# Fitting a nanobody to a ClpX-type ZB domain

How can a binder grip a small protein whose surface mixes charged side chains with patches of hydrocarbon? Covering hydrocarbon is generally favorable, but burying a polar group strips away water that a new partner must replace. Here the target is a ClpX-type ZB domain-containing protein from Alphaproteobacteria, and the binder is a nanobody.

Target sequence: MHLAHKVNAHISRRRPHTICDACIAKALDIRHQQANRVTMALETTSDFDRGHGICQDCGKEQKVIRRA

Starting nanobody: QVQLQESGGGLVQAGGSLRLSCAASGTFFIIFSTGWYRQAPGKEREFVAAIISDGSTNYADSVKGRFTISRDNAKNTVYLQMNSLKPEDTAVYYCAVNERDSGGRLSGVYWGQGTQVTVSS

Backbone model:
């Protein structure tokens, strides 16, 4: 399964809950930068909402993403 | 500015119940979500529960079936009903809101000051 598909699926499965790049990386056992590249690409679509928020995995305030 | 005030914390025996309240006041905003988060001494803050503007809810696995989040829009208050409390639920509980900007995107976060919950065995 392609990395971008795995990241998309993980975020979408949790709709509409927020998650940060670090927690995505941890959940999928990938590097932070790999998660970041995908979430930055997903942000350009209307299906995803990326912005300042609270991660609903770690509770830290930072850049997060959710499936709209 | 949004101000959040938690209440309802305290000392309770294991197996007991508490109801936390998060009352919002201040300048009117478009709020995407209100959530509860907790932090035990020496541990990282963790997600507990959230309620989204459309009414949908989410819970951390550790609290599913025991905790219930709800909202009273007339009172601008979000509640966390905590049942079957365990010593491992002992923490400072914070409420927080995530707002949306005019484009519908996540934009800002406001935190309450926290309320202590202590569950004795």
């Amino acid at each position: 399964m392609h990395l971008a598909h795995k990241v998309n699926a993980h975020i979408s499965r949790r709709r509409p809950h927020t998650i940060c790049d670090a927690c995505i990386a941890k959940a999928l056992d990938i590097r932070h930068q790999q998660a970041n590249r995908v979430t930055m690409a997903l942000e350009t679509t209307s299906d995803f909402d990326r912005g300042h928020g609270i991660c609903q995995d770690c509770g830290k305030e930072q850049k997060v993403i959710r499936r709209a | 500015q949004v101000q959040l005030q938690e209440s309802g914390g305290g000392l309770v025996q294991a197996g007991g119940s508490l109801r936390l309240s998060c009352a919002a006041s201040g300048t009117f905003f478009i709020i995407f979500s209100t959530g509860w988060y907790r932090q035990a001494p020496g541990k990282e803050r963790e997600f507990v529960a959230a309620i989204i503007s459309d009414g949908s809810t989410n819970y951390a696995d550790s609290v599913k079936g025991r905790f219930t989040i709800s909202r009273d829009n007339a009172k601008n208050t979000v509640y966390l009903q905590m049942n079957s409390l365990k010593p491992e639920d002992t923490a400072v509980y914070y409420c927080a809101v995530n707002e949306r900007d005019s484009g519908g995107r996540l934009s800002g976060v406001y935190w309450g000051q926290g309320t202590q919950v202590t569950v004795s065995s």

All structures and binding effects here are model predictions, and experiments might show otherwise. Numbering runs sequentially along each chain, not by an antibody scheme. Substitutions are always in the binder, and each candidate is compared with the parent sequence, the best design so far.

## Asn98Ile

Asn98, in CDR3, grazes target His52, Gly53 and Ile54. Does a hydrophobic side chain suit this spot?

Result: The substitution is predicted to diminish binding sharply, and the parent stays. No reliable pose emerges. Branched isoleucine may fit poorly against the target's strand.

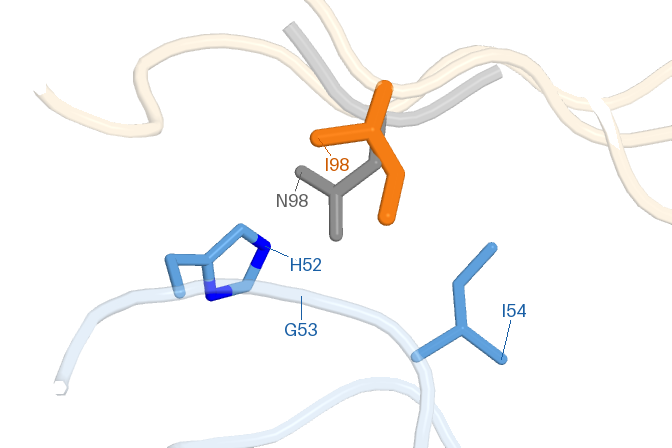
Asn98Ile is overlaid on the parent's pose near His52, Gly53 and Ile54, with the old side chain gray, the new one orange and target residues blue. Each close-up shows one of several predicted models, with close polar atoms joined by dashes; some don't hold up in repeat predictions, and the text doesn't count them.

## Ser107Leu

Ser107, in CDR3, has no lasting target contact. What does leucine do here?

Result: A large predicted loss rules it out. The docking becomes uncertain, which the contacts do not explain.

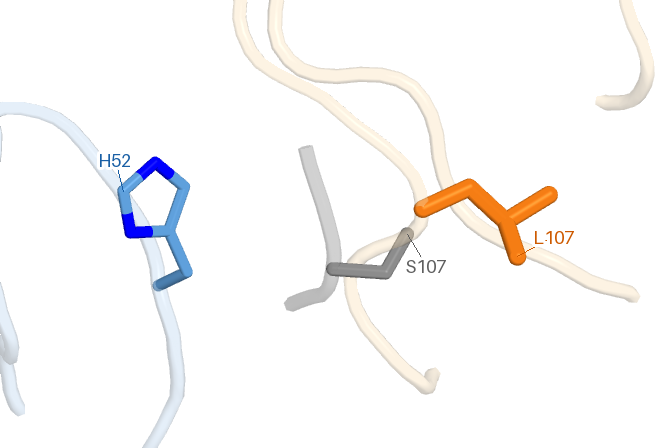
Ser107Leu is overlaid on the parent's pose near target His52.

## Gly104Pro

Gly104, in CDR3, brushes target Asp49. How does a rigid proline fare?

Result: It is predicted to impair binding and is dropped. Pro104 still brushes Asp49. Binder Ile52 gains packing on target His17, but binder Leu106 stops packing on Asp49, perhaps because proline restricts the loop.

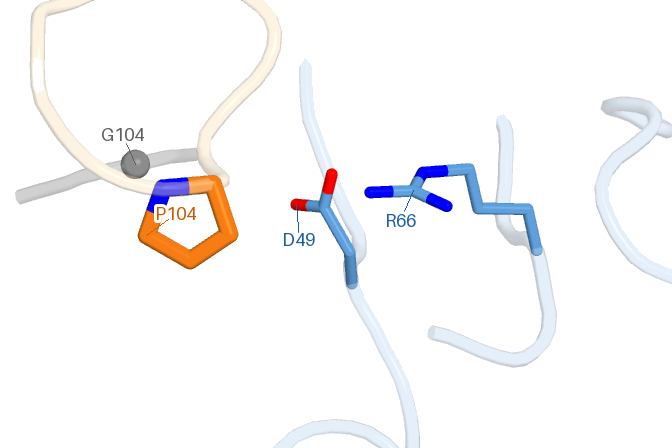
Gly104Pro is shown with target Asp49 and Arg66.

## Ser56Tyr, Leu106Gln and Val109Gln

Ser56, in CDR2, grazes target Pro16. In CDR3, Leu106 packs on target Asp49 and Gly51, its backbone hydrogen-bonding to Asp49, while Val109 rests on target Gly53, Ile54 and Glu61. What follows from changing all three?

Result: The set is predicted to be damaging, so the parent stands. No dependable pose is found. Polar glutamines may replace hydrophobic packing poorly, though no substitution is isolated.

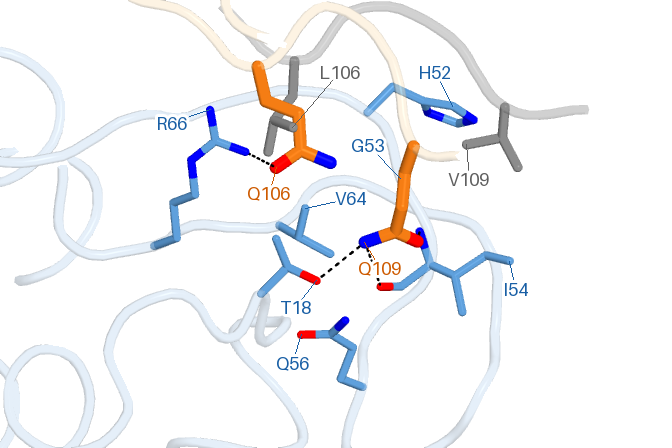
Leu106Gln and Val109Gln are shown with target residues including His52, Gly53, Ile54 and Val64.

## Phe32Glu, Ala96Trp and Val109Gln

Phe32, in CDR1, lies against target Arg66. Ala96, in CDR3, skims target Ile54, which Val109 packs on. How do an acid, a large ring and an amide fare together?

Result: This candidate is predicted to diminish binding and is set aside. Its placement is unresolved; crowding or added polarity near Ile54 could contribute.

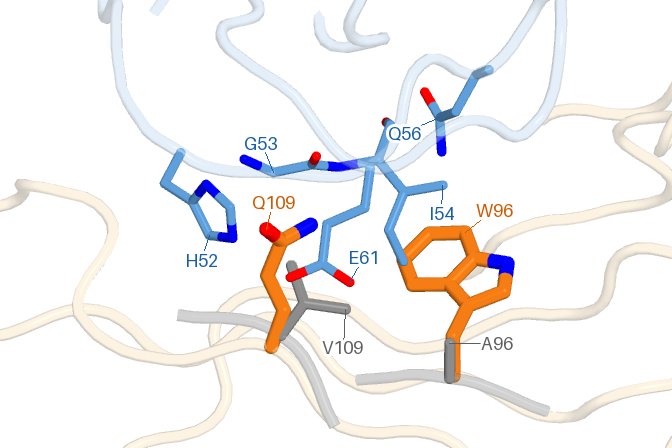
Val109Gln and Ala96Trp are overlaid on the parent's pose near target Gly53, Ile54 and Glu61.

## Ala96Leu

Ala96 makes only glancing contact with target Ile54. What if it alone grows?

Result: The predicted loss is large, and alanine stays. No convincing pose forms. Leucine matches Ile54 chemically, so lack of room is the likelier problem.

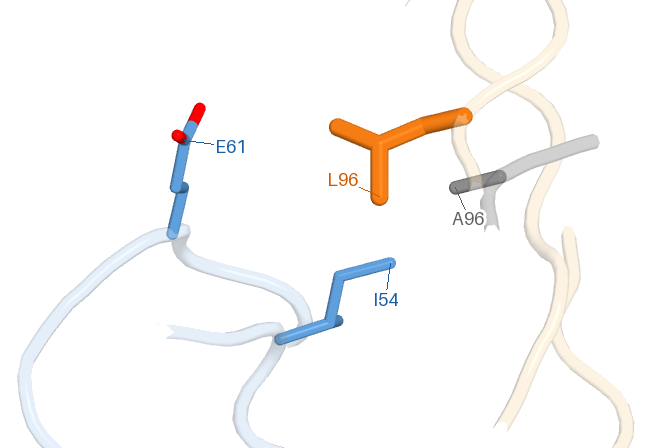
Ala96Leu is shown with target Ile54 and Glu61.

## Ser56Thr, Arg105Tyr and Ser107Gly

Arg105, in CDR3, hydrogen-bonds to the backbone of target Phe48. Ser56 grazes target Pro16, and Ser107 has no steady partner. What is their combined replacement worth?

Result: It is predicted to impair binding severely and is discarded. The pose is uncertain. Losing arginine's hydrogen bond or loosening the loop with glycine might be responsible.

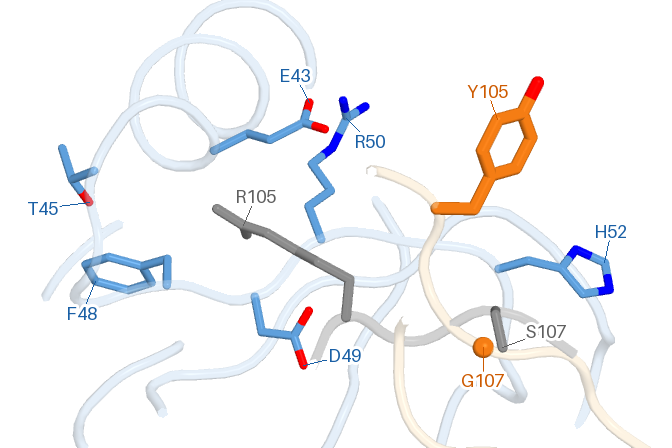
Arg105Tyr and Ser107Gly are overlaid on the parent's pose near target Phe48, Asp49 and His52.

## Asn58His, Ala96Tyr and Arg105Val

Asn58, in CDR2, packs on target His17, Ala96 skims target Ile54, and Arg105 bonds to target Phe48. How does the interface respond?

Result: These substitutions are predicted to be highly damaging, and none is kept. No pose is trustworthy. Every candidate enlarging position 96 has fared worse, consistent with tight space, though Val105 also cannot form arginine's hydrogen bond.

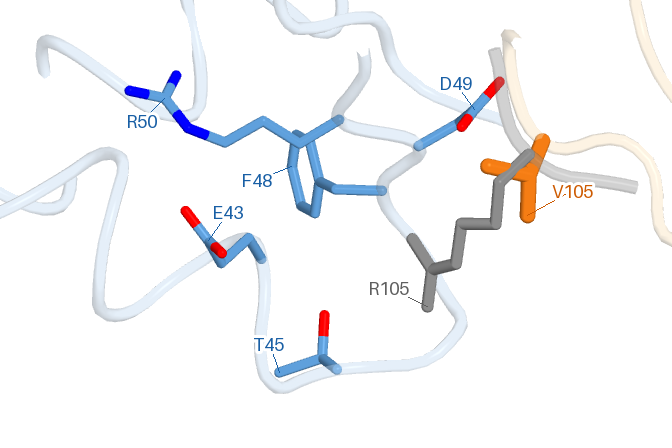
Arg105Val is shown with target Glu43, Phe48 and Asp49.

## Ser33Ala

Ser33, in CDR1, makes no persistent target contact. Does its hydroxyl matter?

Result: Removing it is predicted to improve binding, and this candidate becomes the parent. Ala33 just reaches target Gln56, and the pose shifts. Framework Tyr37 hydrogen-bonds to the backbone of target Gly59, and framework Phe47 moves from target Gln56 to Cys58 and Gly59. Binder Asn58 leaves target His17, and binder Trp111 loses its hydrogen bond to target Glu61. The benefit probably reflects this overall reseating.

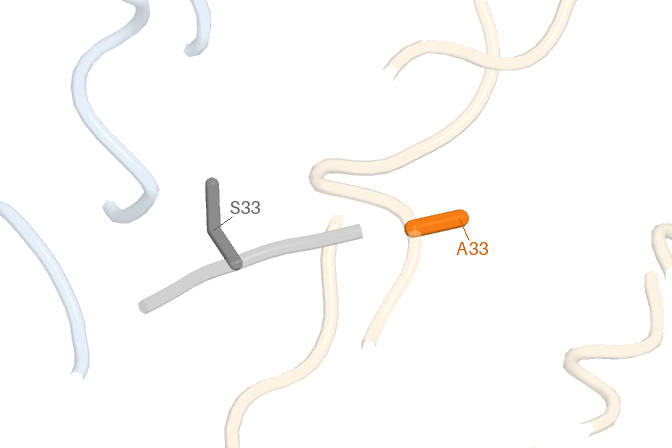
Ser33Ala is shown with the old binder laid onto the new pose, with no target residue close enough to draw.

## Ile52Phe, Thr57Tyr and Leu106Phe

In CDR2, Ile52 now packs on target His17 and Gln56, while Thr57 has no steady contact. Leu106 touches target Thr18, Asp49 and Gly51. What do three aromatic rings do?

Result: Together they are predicted to boost binding, and all are carried forward. The pose shifts again. Phe52 packs on target Pro16, Thr18 and Arg66, Tyr57 grazes Pro16, and Phe106 covers target Asp49 through His52, plus Val64. Binder Asp54 gains salt bridges to target Arg15 and Arg66, while binder Tyr37 leaves target Gly59. Flat rings plausibly suit proline and the exposed backbone around glycine, but the credit is shared.

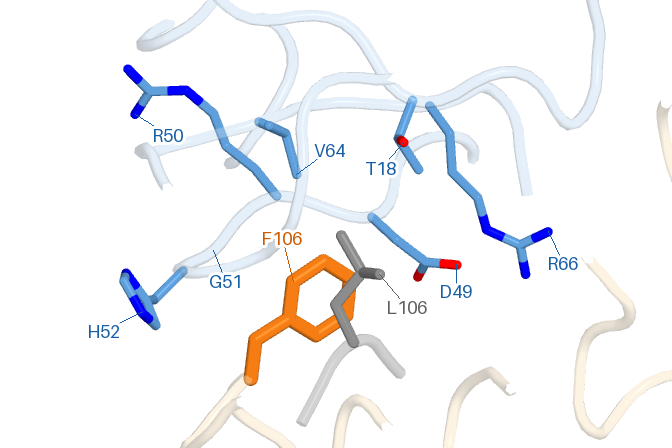
Leu106Phe is shown with target residues including Asp49, Arg50, Gly51, His52 and Val64.

## Phe32Lys, Ser56Ala and Asn58Asp

Phe32 packs on target Arg66. Ser56 and Asn58 both touch target Pro16, and Asn58 hydrogen-bonds to target Gln56. How do two new charges and a smaller side chain fare?

Result: A steep predicted loss leaves the parent unchanged. Lys32 finds no steady partner, Ala56 keeps Pro16, and Asp58 trades its contacts for a hydrogen bond to target His17. That trade, or lysine's charge near Arg66, may be costly.

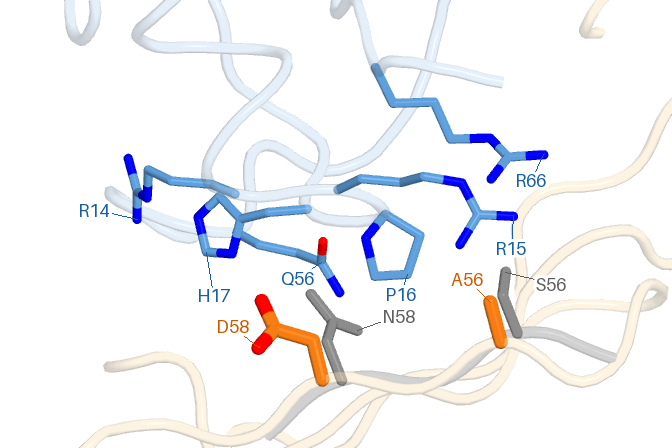
Asn58Asp and Ser56Ala are shown with target Pro16, His17, Gln56 and Arg66.

## Phe32Ala

Phe32 still lies against target Arg66. What happens without its ring?

Result: The substitution is predicted to be advantageous and joins the parent sequence. Ala32 has no steady contact, but binder Phe106 now packs on Arg66 and forms backbone-to-backbone hydrogen bonds with target Arg50 and His52. Removing the ring may let CDR3 settle along the strand. Lost Phe32 packing alone is therefore unlikely to explain the glutamate and lysine candidates.

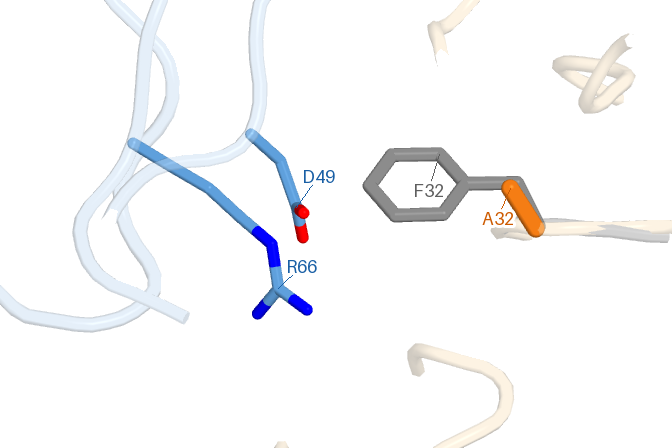
Phe32Ala is shown with target Asp49 and Arg66.

## Ala50Phe

Ala50, in CDR2, lightly touches target Gln56. What does a ring do here?

Result: It is predicted to diminish binding greatly and is not kept. Phe50 merely grazes target Ile54 and Gln56, while binder Asp54 loses its salt bridge to target Arg15. The bulk may nudge CDR2 out of place.

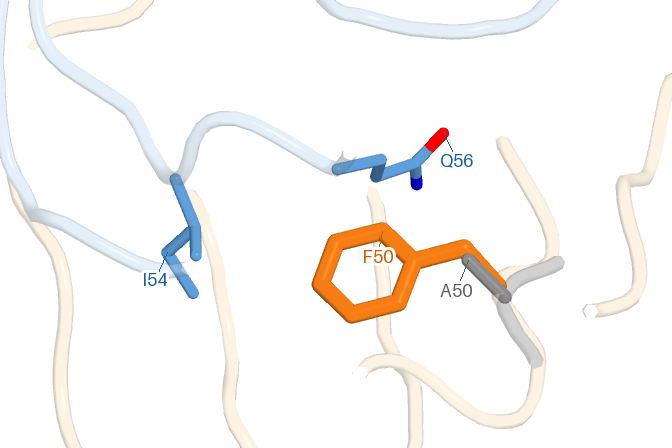
Ala50Phe is shown with target Ile54 and Gln56.

## Phe52Tyr, Asn98Glu and Phe106Leu

Phe52 packs on target Pro16, Thr18 and Arg66. Asn98 now hydrogen-bonds to the backbone of target His52, and Phe106 spans the neighboring strand surface. How do related side chains compare?

Result: The combination is predicted to impair binding, so the parent remains. Tyr52 hydrogen-bonds to target Gln56 and the Pro16 backbone, and Glu98 to the target Ile54 backbone. Leu106 keeps the backbone pairing but misses target Thr18, Val64 and Arg66. Binder Asp54 and Ser56 lose their bonds to Arg66. The new hydrogen bonds apparently cannot offset these losses.

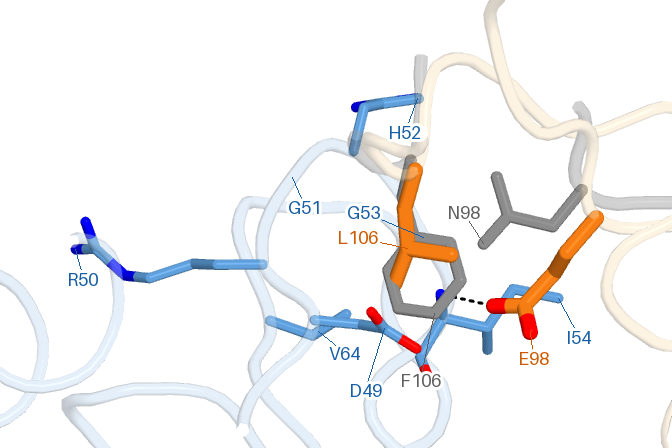
Phe106Leu and Asn98Glu are shown with target Asp49 through Ile54 and Val64.

## Phe106Asn

Phe106 packs on target Thr18, Asp49, Arg50, Gly51, Val64 and Arg66. How does a small amide compare?

Result: A predicted loss keeps phenylalanine in place. Asn106 hydrogen-bonds to target Asp49 and His52, but the packing disappears and the pose shifts. Broad nonpolar coverage seems important here, consistent with the leucine and glutamine variants.

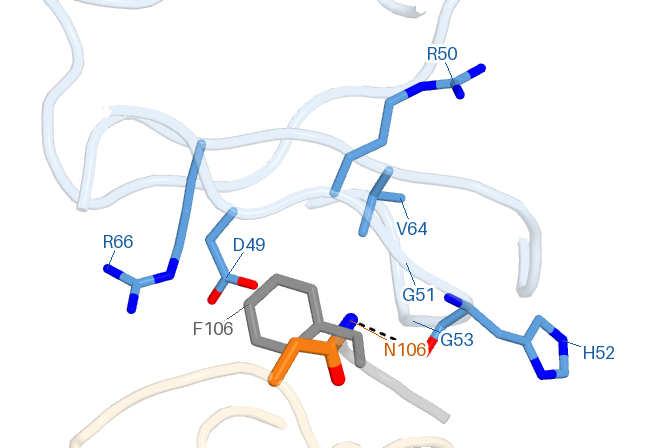
Phe106Asn is shown with target Asp49 through Gly53, Val64 and Arg66.

## Asp54Glu, Asn58Gln and Gly108Gln

Asp54, in CDR2, forms salt bridges with target Arg15 and Arg66. Asn58 contacts target Pro16 and Gln56, and Gly108, in CDR3, brushes target His52. What do longer side chains bring?

Result: They are predicted to be very damaging and are rejected. Glu54 exchanges its salt bridges for a hydrogen bond to target Gln56, Gln58 moves to target Asp57, and Gln108 still only brushes His52. Charge pairing may depend on precise reach, though the effects cannot be separated.

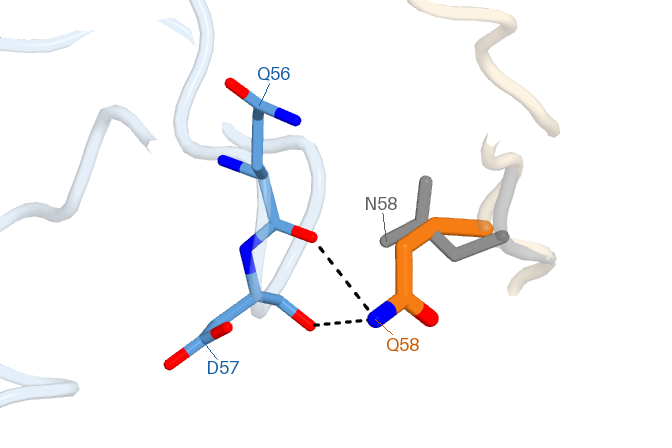
Asn58Gln is shown near target Gln56 and Asp57, with the old binder laid onto the new pose.

## What this target wants from a binder

The best design carries Phe32Ala, Ser33Ala, Ile52Phe, Thr57Tyr and Leu106Phe. It is predicted to improve binding greatly over the start, with a confidently modelled interface.

Final nanobody: QVQLQESGGGLVQAGGSLRLSCAASGTFFIIAATGWYRQAPGKEREFVAAIFSDGSYNYADSVKGRFTISRDNAKNTVYLQMNSLKPEDTAVYYCAVNERDSGGRFSGVYWGQGTQVTVSS

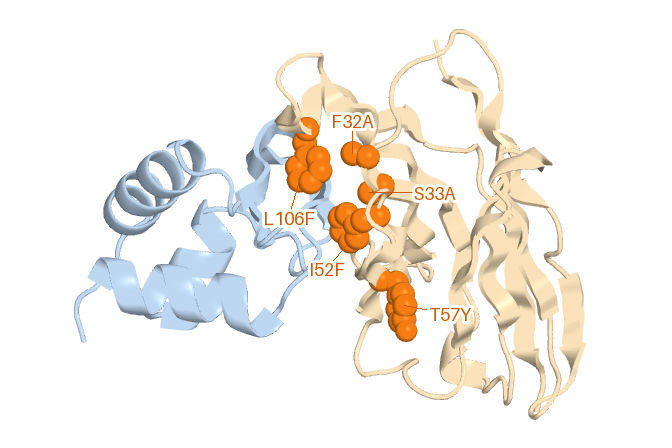
The final complex shows the target in pale blue, the binder in pale orange and the substituted side chains as orange spheres.

The predictions favor phenylalanine at binder position 106, covering the target strand around Gly51 while its backbone pairs with target Arg50 and His52. Binder Asn98 adds a hydrogen bond to that strand. Target Ile54 is covered by the binder's largely nonpolar Tyr37, Val109 and Trp111.

In CDR2, the favored arrangement has Phe52 on target Pro16, Thr18 and Arg66, and a short acid, Asp54, between target Arg15 and Arg66. Small polar Ser56 and Asn58 hydrogen-bond to target Arg66 and Gln56 respectively, although these CDR2 preferences rest on combined substitutions.

The predictions also favor alanine at binder positions 32 and 33. They argue against bulk at 50 and 96, isoleucine at 98, proline at 104, leucine at 107, and trading the packing at 106 for a polar side chain.